# Tuning an antibody against an electron transfer flavoprotein domain

Target sequence: MQKQILIVALDKRSEALRMAAGLTLLDDPVKVALCGEAGADAEEHLEALDFADVPVQQLEPDSDEGMRALAREITTADAVYIV

Starting antibody Fv: VH: EVQLVESGGGLVQPGGSLRLSCAASGFPFKDFRMNWVRQAPGKGLEWVGEIRIETRGYTTHYAESVKGRFTISRDDSKNSLYLQMNSLKTEDTAVYYCARSEFFLQLPAGGRYGLDPWGQGTTVTVSS VL: DIVMTQTPLSLSVTPGQPASISCKSSQSLLMEYYGILLNWVLQKPGQSPQRLIYEASYRDSGVPDRFSGSGSGTDFTLKISRVEAEDVGVYYCMQVRRGVTFGQGTKLEIK

Folding the sequences together gives this model.
Amino acid sequence: MQKQILIVALDKRSEALRMAAGLTLLDDPVKVALCGEAGADAEEHLEALDFADVPVQQLEPDSDEGMRALAREITTADAVYIV
Amino acid sequence: EVQLVESGGGLVQPGGSLRLSCAASGFPFKDFRMNWVRQAPGKGLEWVGEIRIETRGYTTHYAESVKGRFTISRDDSKNSLYLQMNSLKTEDTAVYYCARSEFFLQLPAGGRYGLDPWGQGTTVTVSS
Amino acid sequence: DIVMTQTPLSLSVTPGQPASISCKSSQSLLMEYYGILLNWVLQKPGQSPQRLIYEASYRDSGVPDRFSGSGSGTDFTLKISRVEAEDVGVYYCMQVRRGVTFGQGTKLEIK
């Protein structure tokens, strides 16, 4: 039984993207909410996530639109990891 | 048995249009990226483009040689891949193959990635 | 775009002798977590292409063990230890890291 995993890349965004890329090697589907810009050191993680068809949604949690989008993702996920 | 069967090839004049189809069976088509690859007579293989899956918004990517003239689409309910070719040129003459992006994620093997399987091809001839 | 350069473009081999095909990519094909994103593909006369090798060195199902692939991030080799008549065709290296790009092909013939 597959569970939808959501990675919220909030504080340590490059590390969150690295974690998400590693999770693609398991059976559960992964989504990422990227809350802000990732640094240049995250480029290879973003490439890996794109290669694996992992949705990466860039959100601005300080905006009403961004907060509503984040809330929607959190409520539809089976497991949420905030990093 | 995994199968890909292309159809819709034929003779068309330069500037004309043609629509190719690829019927897929034997696998969950909706979960796989799909590709078109072509081969001009006596030449090597050339990637035409890809289409991603529903969770990626069915996004498409194209080789520069066809960008703006060709459109890849899919109908997951019919297990079908399409290539709409417009403004055809004589250099578009080729056998067109559809191919599945195999994507096998599992530790520790890394991944089994590539185009597998390929269809039998359908021939497009663009000539006056 | 990742450019794939294949040499030689043609081989004529006595049956039972070895063959070797080189492929070089303009950029690394190694991707963290997913390995080396290089395939070898064979197109036999009158047939559709078929995958022989994935991840640079792993034989696809049904591929004889006389085929071996090796290589690192940008330099790759396909070897056939003892060429047989059924090996005739065109061999392509193919990268799948960013889009898909093929080498020019190596036509293998029996002399």

The target is an electron transfer flavoprotein domain-containing protein from Gammaproteobacteria. The site spans helical stretches at Arg18 to Leu25 and Glu44 to Ala52, plus adjoining loops. It mixes hydrophobic Leu25 and Phe51 with acidic Glu44, Glu47, Asp50 and Asp53.

Antibody residues are always marked heavy or light, and unmarked residues are the target's. Numbering runs sequentially along each chain. None of these antibodies was made or tested; all structures and binding effects are predictions.

## The light chain loops and heavy CDR3

Trial 1: What does light E32R do?

Result: The mutation is predicted to be harmless, with no clear benefit. Arginine replaces a like-charge pairing with a salt bridge to Glu44. Solvent may screen that attraction, and the starting design stays.

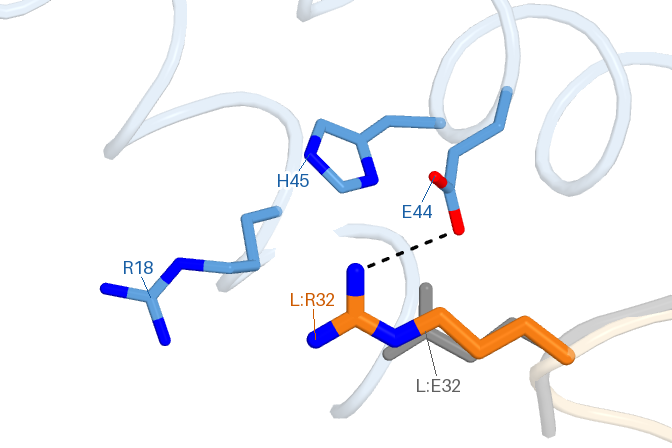
Light E32R near Arg18, Glu44 and His45, with the old side chain gray, the new one orange and target residues blue. In every panel, a dashed line is a polar contact in that particular model; the text follows the consensus of the predictions, so the two can differ.

Trial 2: How do light Y33E, Y34F and R97G fare together?

Result: They are computed to be strongly unfavorable and are dropped. Originally, light Tyr33 rests on Ala21, Gly22 and Leu25, light Tyr34 hydrogen-bonds to Thr24, and light Arg97 pairs with Glu47. The mutant cannot be placed reliably, so blaming the lost ring, hydroxyl or positive charge is guesswork.

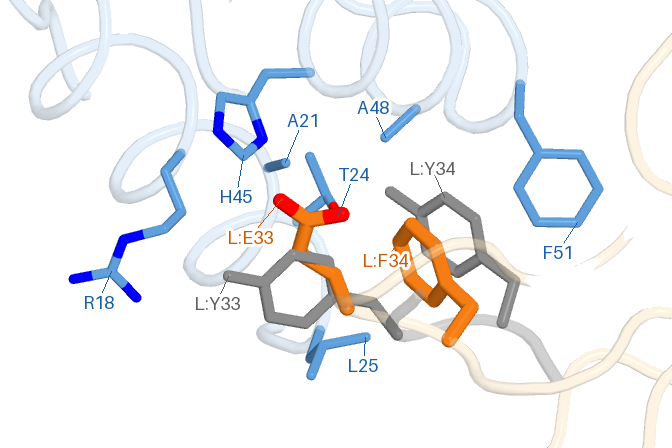
Light Y33E and Y34F beside Ala21, Thr24, Leu25 and Phe51.

Trial 3: What about heavy Q106R with light Y33F and V96I?

Result: This set is expected to enhance affinity and becomes the best design so far. Light Phe33 keeps the tyrosine's contacts and adds Arg18, while light Tyr34 trades Leu25 for Ala52 and a hydrogen bond to the Ala21 backbone. Heavy Arg106 makes no lasting contact, and light 96 still only grazes Phe51. Light CDR1 may fit better, though no mutation is isolated.

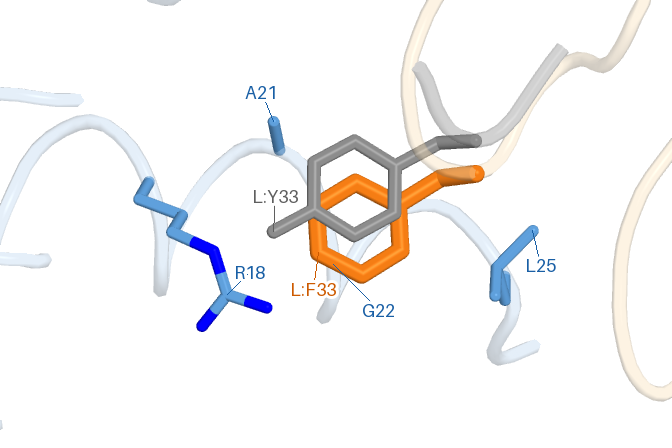
Light Y33F with Arg18, Ala21, Gly22 and Leu25.

Trial 4: Does heavy L105H change anything?

Result: It is predicted to be helpful and is carried forward. Histidine lies against Leu25, as leucine did. The benefit may be indirect, since light Tyr34 regains Leu25 and heavy Arg56 adds a hydrogen bond to the Asp50 backbone.

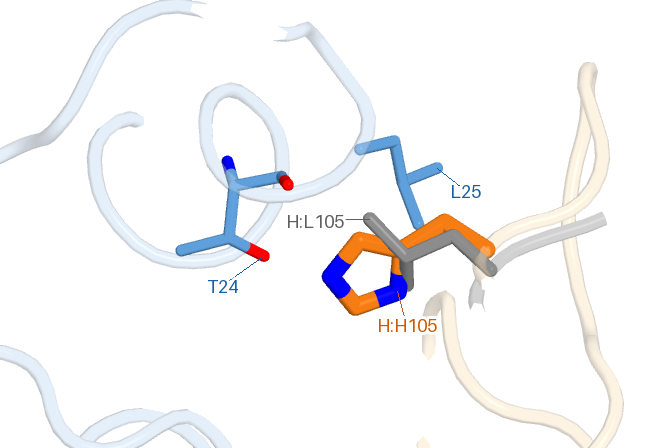
Heavy L105H next to Thr24 and Leu25.

## Around Phe51 and its flanking aspartates

Trial 5: What happens with heavy R52K and R56K plus light Y34R?

Result: Affinity is expected to fall sharply, so the set is discarded. Heavy Lys52 preserves the arginine's contacts, but heavy Lys56 loses several, including the Asp53 salt bridge. Light Arg34 holds Thr24 and Phe51 while releasing Ala21, Leu25, Ala48 and Ala52. This trial cannot separate those losses.

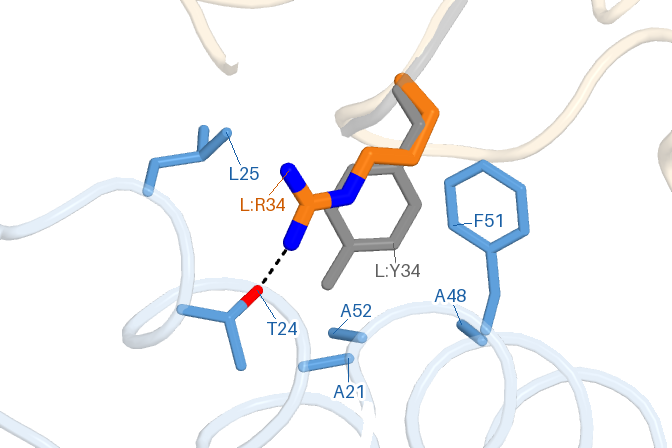
Light Y34R among Ala21, Thr24, Leu25 and Phe51.

Trial 6: How does heavy R33E combine with light M31F and F33I?

Result: The combination is predicted to be very harmful and is not kept. Heavy Arg33 bound the Phe51 backbone and Asp53; glutamate holds neither and is probably repelled by the aspartates. Light Ile33 retains only Ala21. Light Phe31 adds Glu44, apparently without making up the difference.

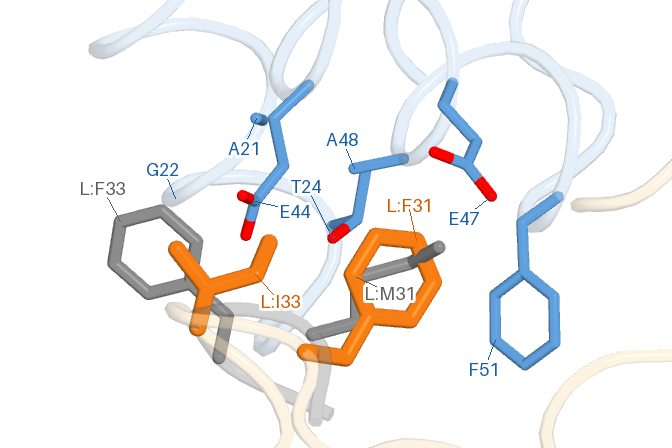
Light F33I and M31F with Ala21, Glu44, Glu47 and Phe51.

Trial 7: What follows from heavy R33S and L107V with light R98H?

Result: These mutations are computed to be unfavorable and are left behind. Salt bridges vanish between heavy 33 and Asp53 and between light 98 and Glu47, and the shorter heavy Val107 slips off Leu25. A new bridge from heavy Arg106 to Asp27 seems too little compensation.

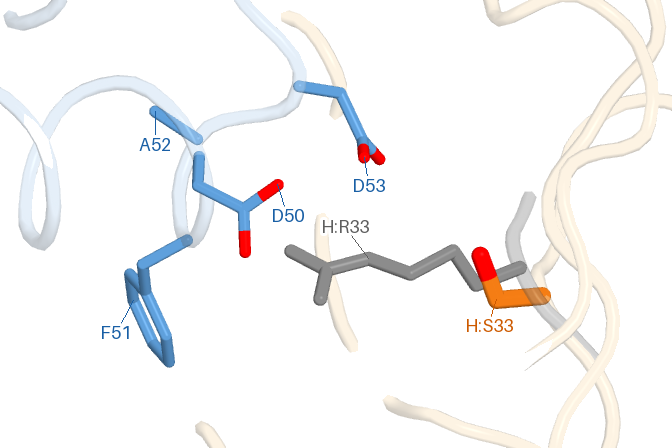
Heavy R33S near Asp50, Phe51 and Asp53.

Trial 8: What is the effect of light M31V alone?

Result: It is expected to reduce affinity greatly, so methionine stays. The long, flexible side chain lies across Glu47, Ala48 and Phe51, whereas short, branched valine reaches only Ala48. Reach appears to matter here.

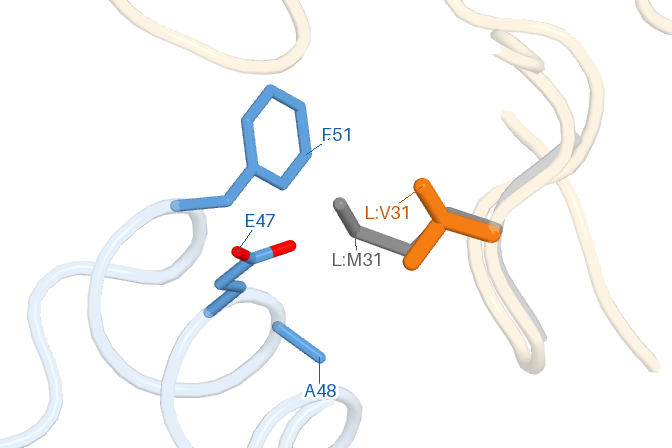
Light M31V beside Glu47, Ala48 and Phe51.

Trial 9: Where do heavy F103M and A109M with light Y34K lead?

Result: The trio is computed to be favorable, giving a new best design so far. Heavy Met103 settles against Phe51, where phenylalanine had no stable contact, and heavy Met109 brushes Leu25. Light Lys34 covers less surface than tyrosine but keeps the Thr24 hydrogen bond and Phe51 contact. Arginine kept those too in trial 5, so they cannot explain the gain alone.

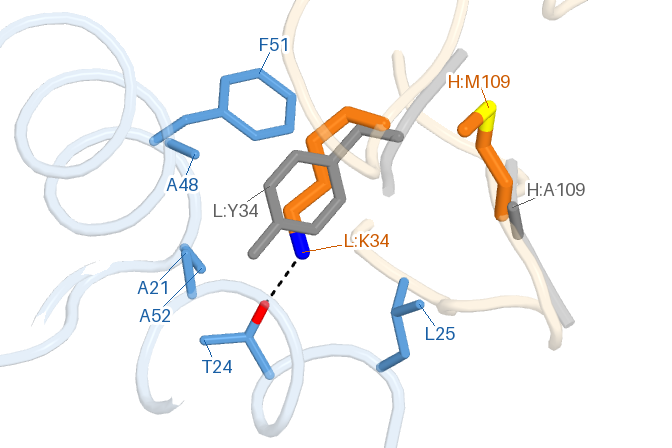
Light Y34K and heavy A109M with Thr24, Leu25 and Phe51.

Trial 10: How about heavy P108Q with light K34A and I96V?

Result: A large loss of affinity is expected, and the set is rejected. Light Ala34 still meets Phe51 but cannot hydrogen-bond to Thr24, a plausible cost. The other positions had only glancing contacts, although removing proline could loosen heavy CDR3.

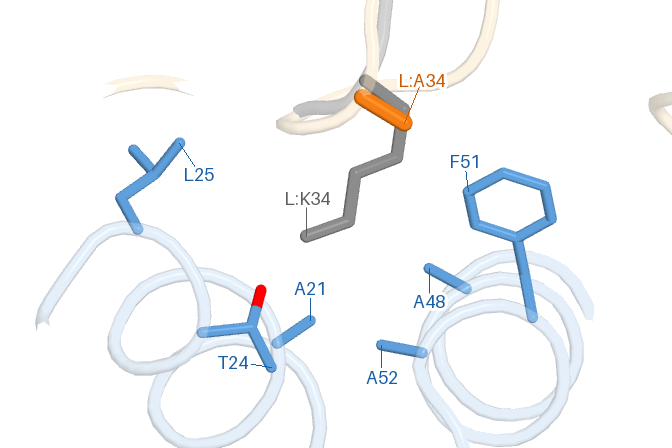
Light K34A near Thr24 and Phe51.

Trial 11: What do heavy P108H and light F33V and K34N do?

Result: Together they are predicted to be very harmful and go no further. Light Val33 gives up Arg18 and Gly22, light Asn34 misses Thr24, and heavy 108 loses its faint touch on Leu25. The shorter light chain residues probably cover this helix less well.

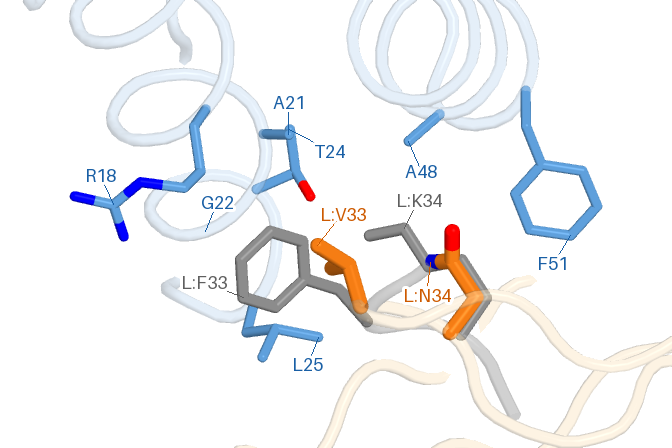
Light F33V and K34N with Arg18, Gly22, Thr24 and Phe51.

## Heavy CDR2 and the Thr24 region

Trial 12: How does heavy I53R fare beside Asp53?

Result: It is computed to be unfavorable, and isoleucine remains. Despite its complementary charge, arginine only skims Asp53, where isoleucine packed. Heavy Arg56 also loses its bridge to that aspartate, perhaps because positive charges are already crowded here.

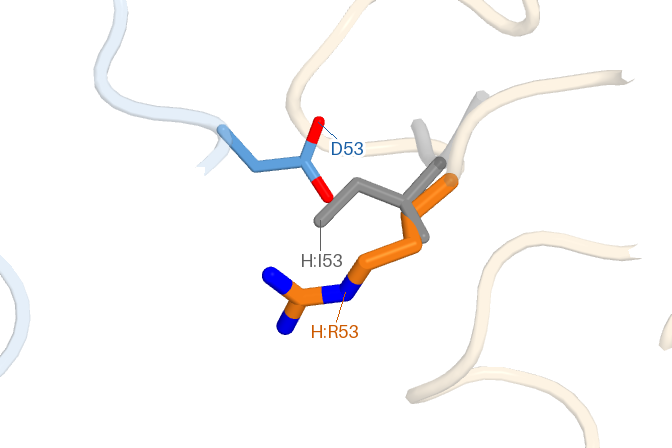
Heavy I53R next to Asp53.

Trial 13: What does heavy R56K do by itself?

Result: The swap is predicted to be harmless but offers no advantage, so arginine stays. Lysine still bridges to Asp50 and leans on Asp53, while losing the Asp53 salt bridge and Pro55 contact. This mutation alone is therefore unlikely to explain trial 5.

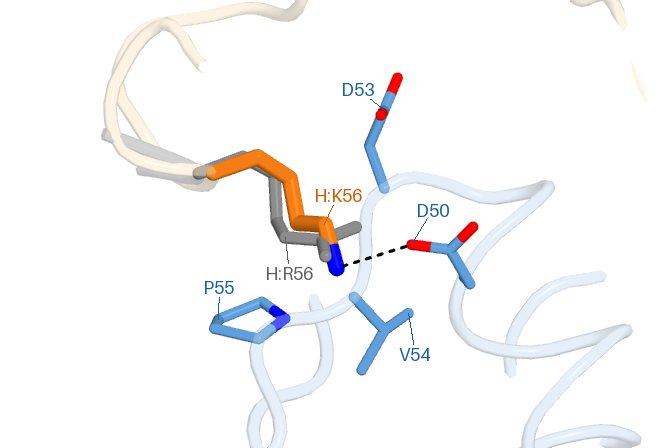
Heavy R56K with Asp50, Asp53, Val54 and Pro55.

Trial 14: Does light K34Q matter?

Result: Glutamine is expected to reduce affinity and is not adopted. It keeps Phe51 but loses the Thr24 hydrogen bond, as alanine and asparagine did. This single mutation suggests that light 34 needs a donor long enough to reach the threonine.

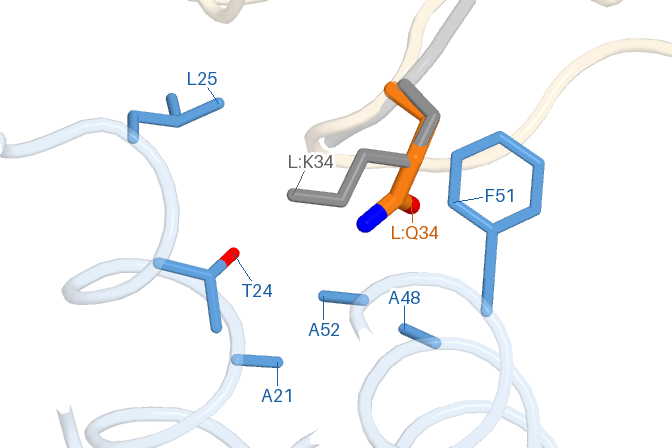
Light K34Q beside Thr24 and Phe51.

Trial 15: What comes of heavy R56P and P108N with light E32A?

Result: The set is computed to be highly unfavorable and is dropped. Heavy Pro56 bridges to neither aspartate, whereas lysine retained Asp50. Light Ala32 sheds a like-charge pairing with Glu44 but also a hydrogen bond to His45. Adding one proline and removing another may reshape both heavy loops as well.

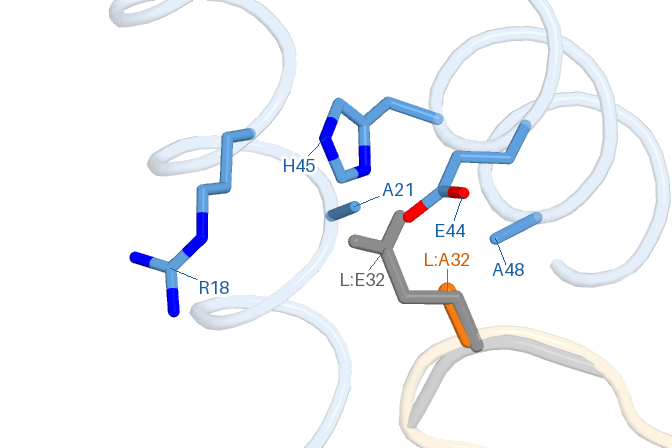
Light E32A near Glu44, His45 and Ala48.

## Heavy CDR1 and CDR3

Trial 16: How do heavy R33K, G111N and Y113F perform?

Result: They are predicted to be very harmful, and none is kept. Heavy Lys33 touches Asp53 but loses arginine's salt bridge and its hydrogen bonds to the Asp50 and Phe51 backbones. Heavy Phe113 retains Phe51, and heavy 111 stays off the target. Arginine's branched head may be the missing piece, though heavy Leu107 also leaves Leu25 and Leu26.

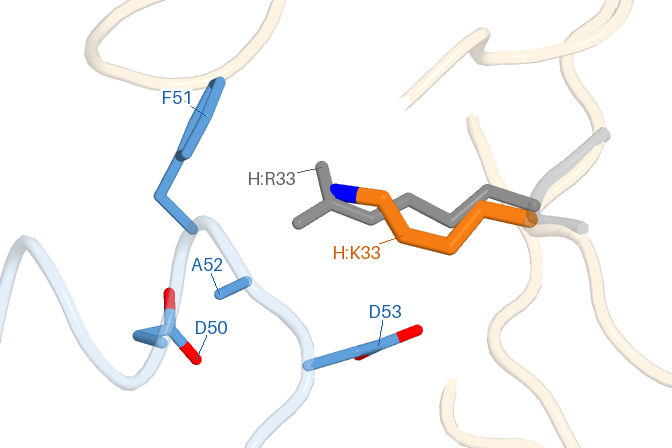
Heavy R33K with Asp50, Phe51 and Asp53.

Trial 17: What about heavy R106Y?

Result: Lower affinity is expected, so arginine is retained. Either residue only grazes Leu25. The cost may arise next door, where heavy His105 loses its packing and backbone hydrogen bond with Thr24.

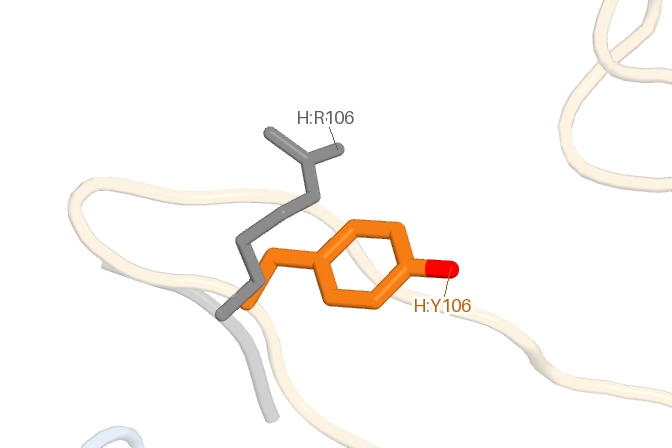
Heavy R106Y, with no target residue near enough to draw.

Trial 18: Does heavy M103L make a difference?

Result: It is computed to be neutral, and methionine stays. Leucine rests on Phe51 too, suggesting that either aliphatic side chain serves.

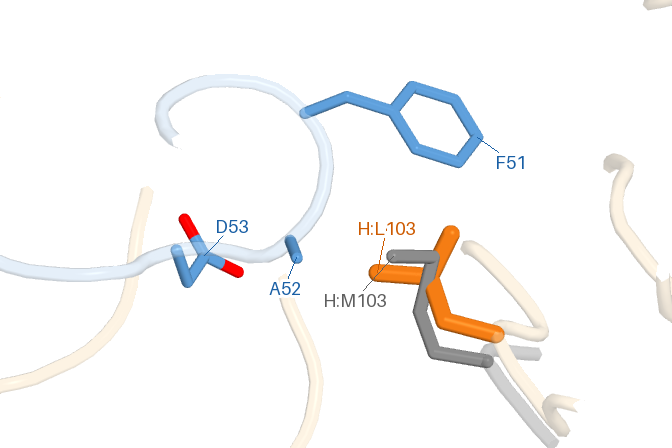
Heavy M103L beside Phe51, Ala52 and Asp53.

## The whole interface

The best design overall carries heavy F103M, L105H, Q106R and A109M with light Y33F, Y34K and V96I. It is predicted to bind far better than the start.

Final sequence: VH: EVQLVESGGGLVQPGGSLRLSCAASGFPFKDFRMNWVRQAPGKGLEWVGEIRIETRGYTTHYAESVKGRFTISRDDSKNSLYLQMNSLKTEDTAVYYCARSEMFHRLPMGGRYGLDPWGQGTTVTVSS VL: DIVMTQTPLSLSVTPGQPASISCKSSQSLLMEFKGILLNWVLQKPGQSPQRLIYEASYRDSGVPDRFSGSGSGTDFTLKISRVEAEDVGVYYCMQIRRGVTFGQGTKLEIK

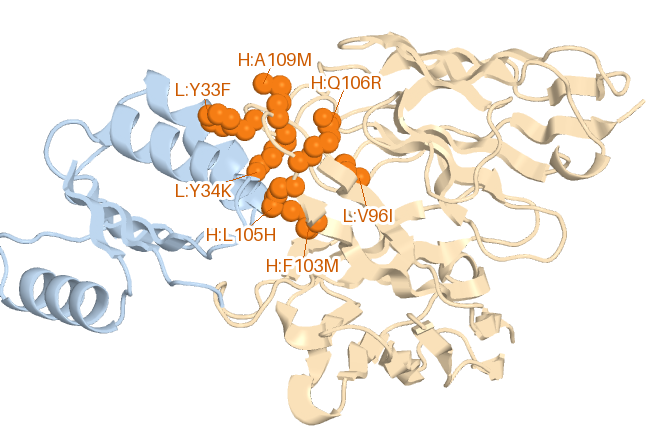
The final complex, with the target pale blue, the antibody pale orange and mutated side chains as orange spheres.

The predictions favor well-placed positive charges along the acidic stretch: arginine at heavy 33 and 52 and arginine or lysine at heavy 56 for Asp50 and Asp53, with light Arg97 and Arg98 facing Glu47. Except at heavy 56, that evidence comes from combined mutations.

Around Phe51, they favor hydrophobic packing from light Met31, light Leu37, heavy Tyr113 and methionine or leucine at heavy 103. On the other helix, they favor phenylalanine at light 33, histidine at heavy 105, and a long hydrogen-bond donor such as lysine at light 34 to reach Thr24.

They argue against shortening light 31, 33 or 34, placing tyrosine at heavy 106, or assuming that another positive charge, such as arginine at heavy 53, must help on an acidic surface.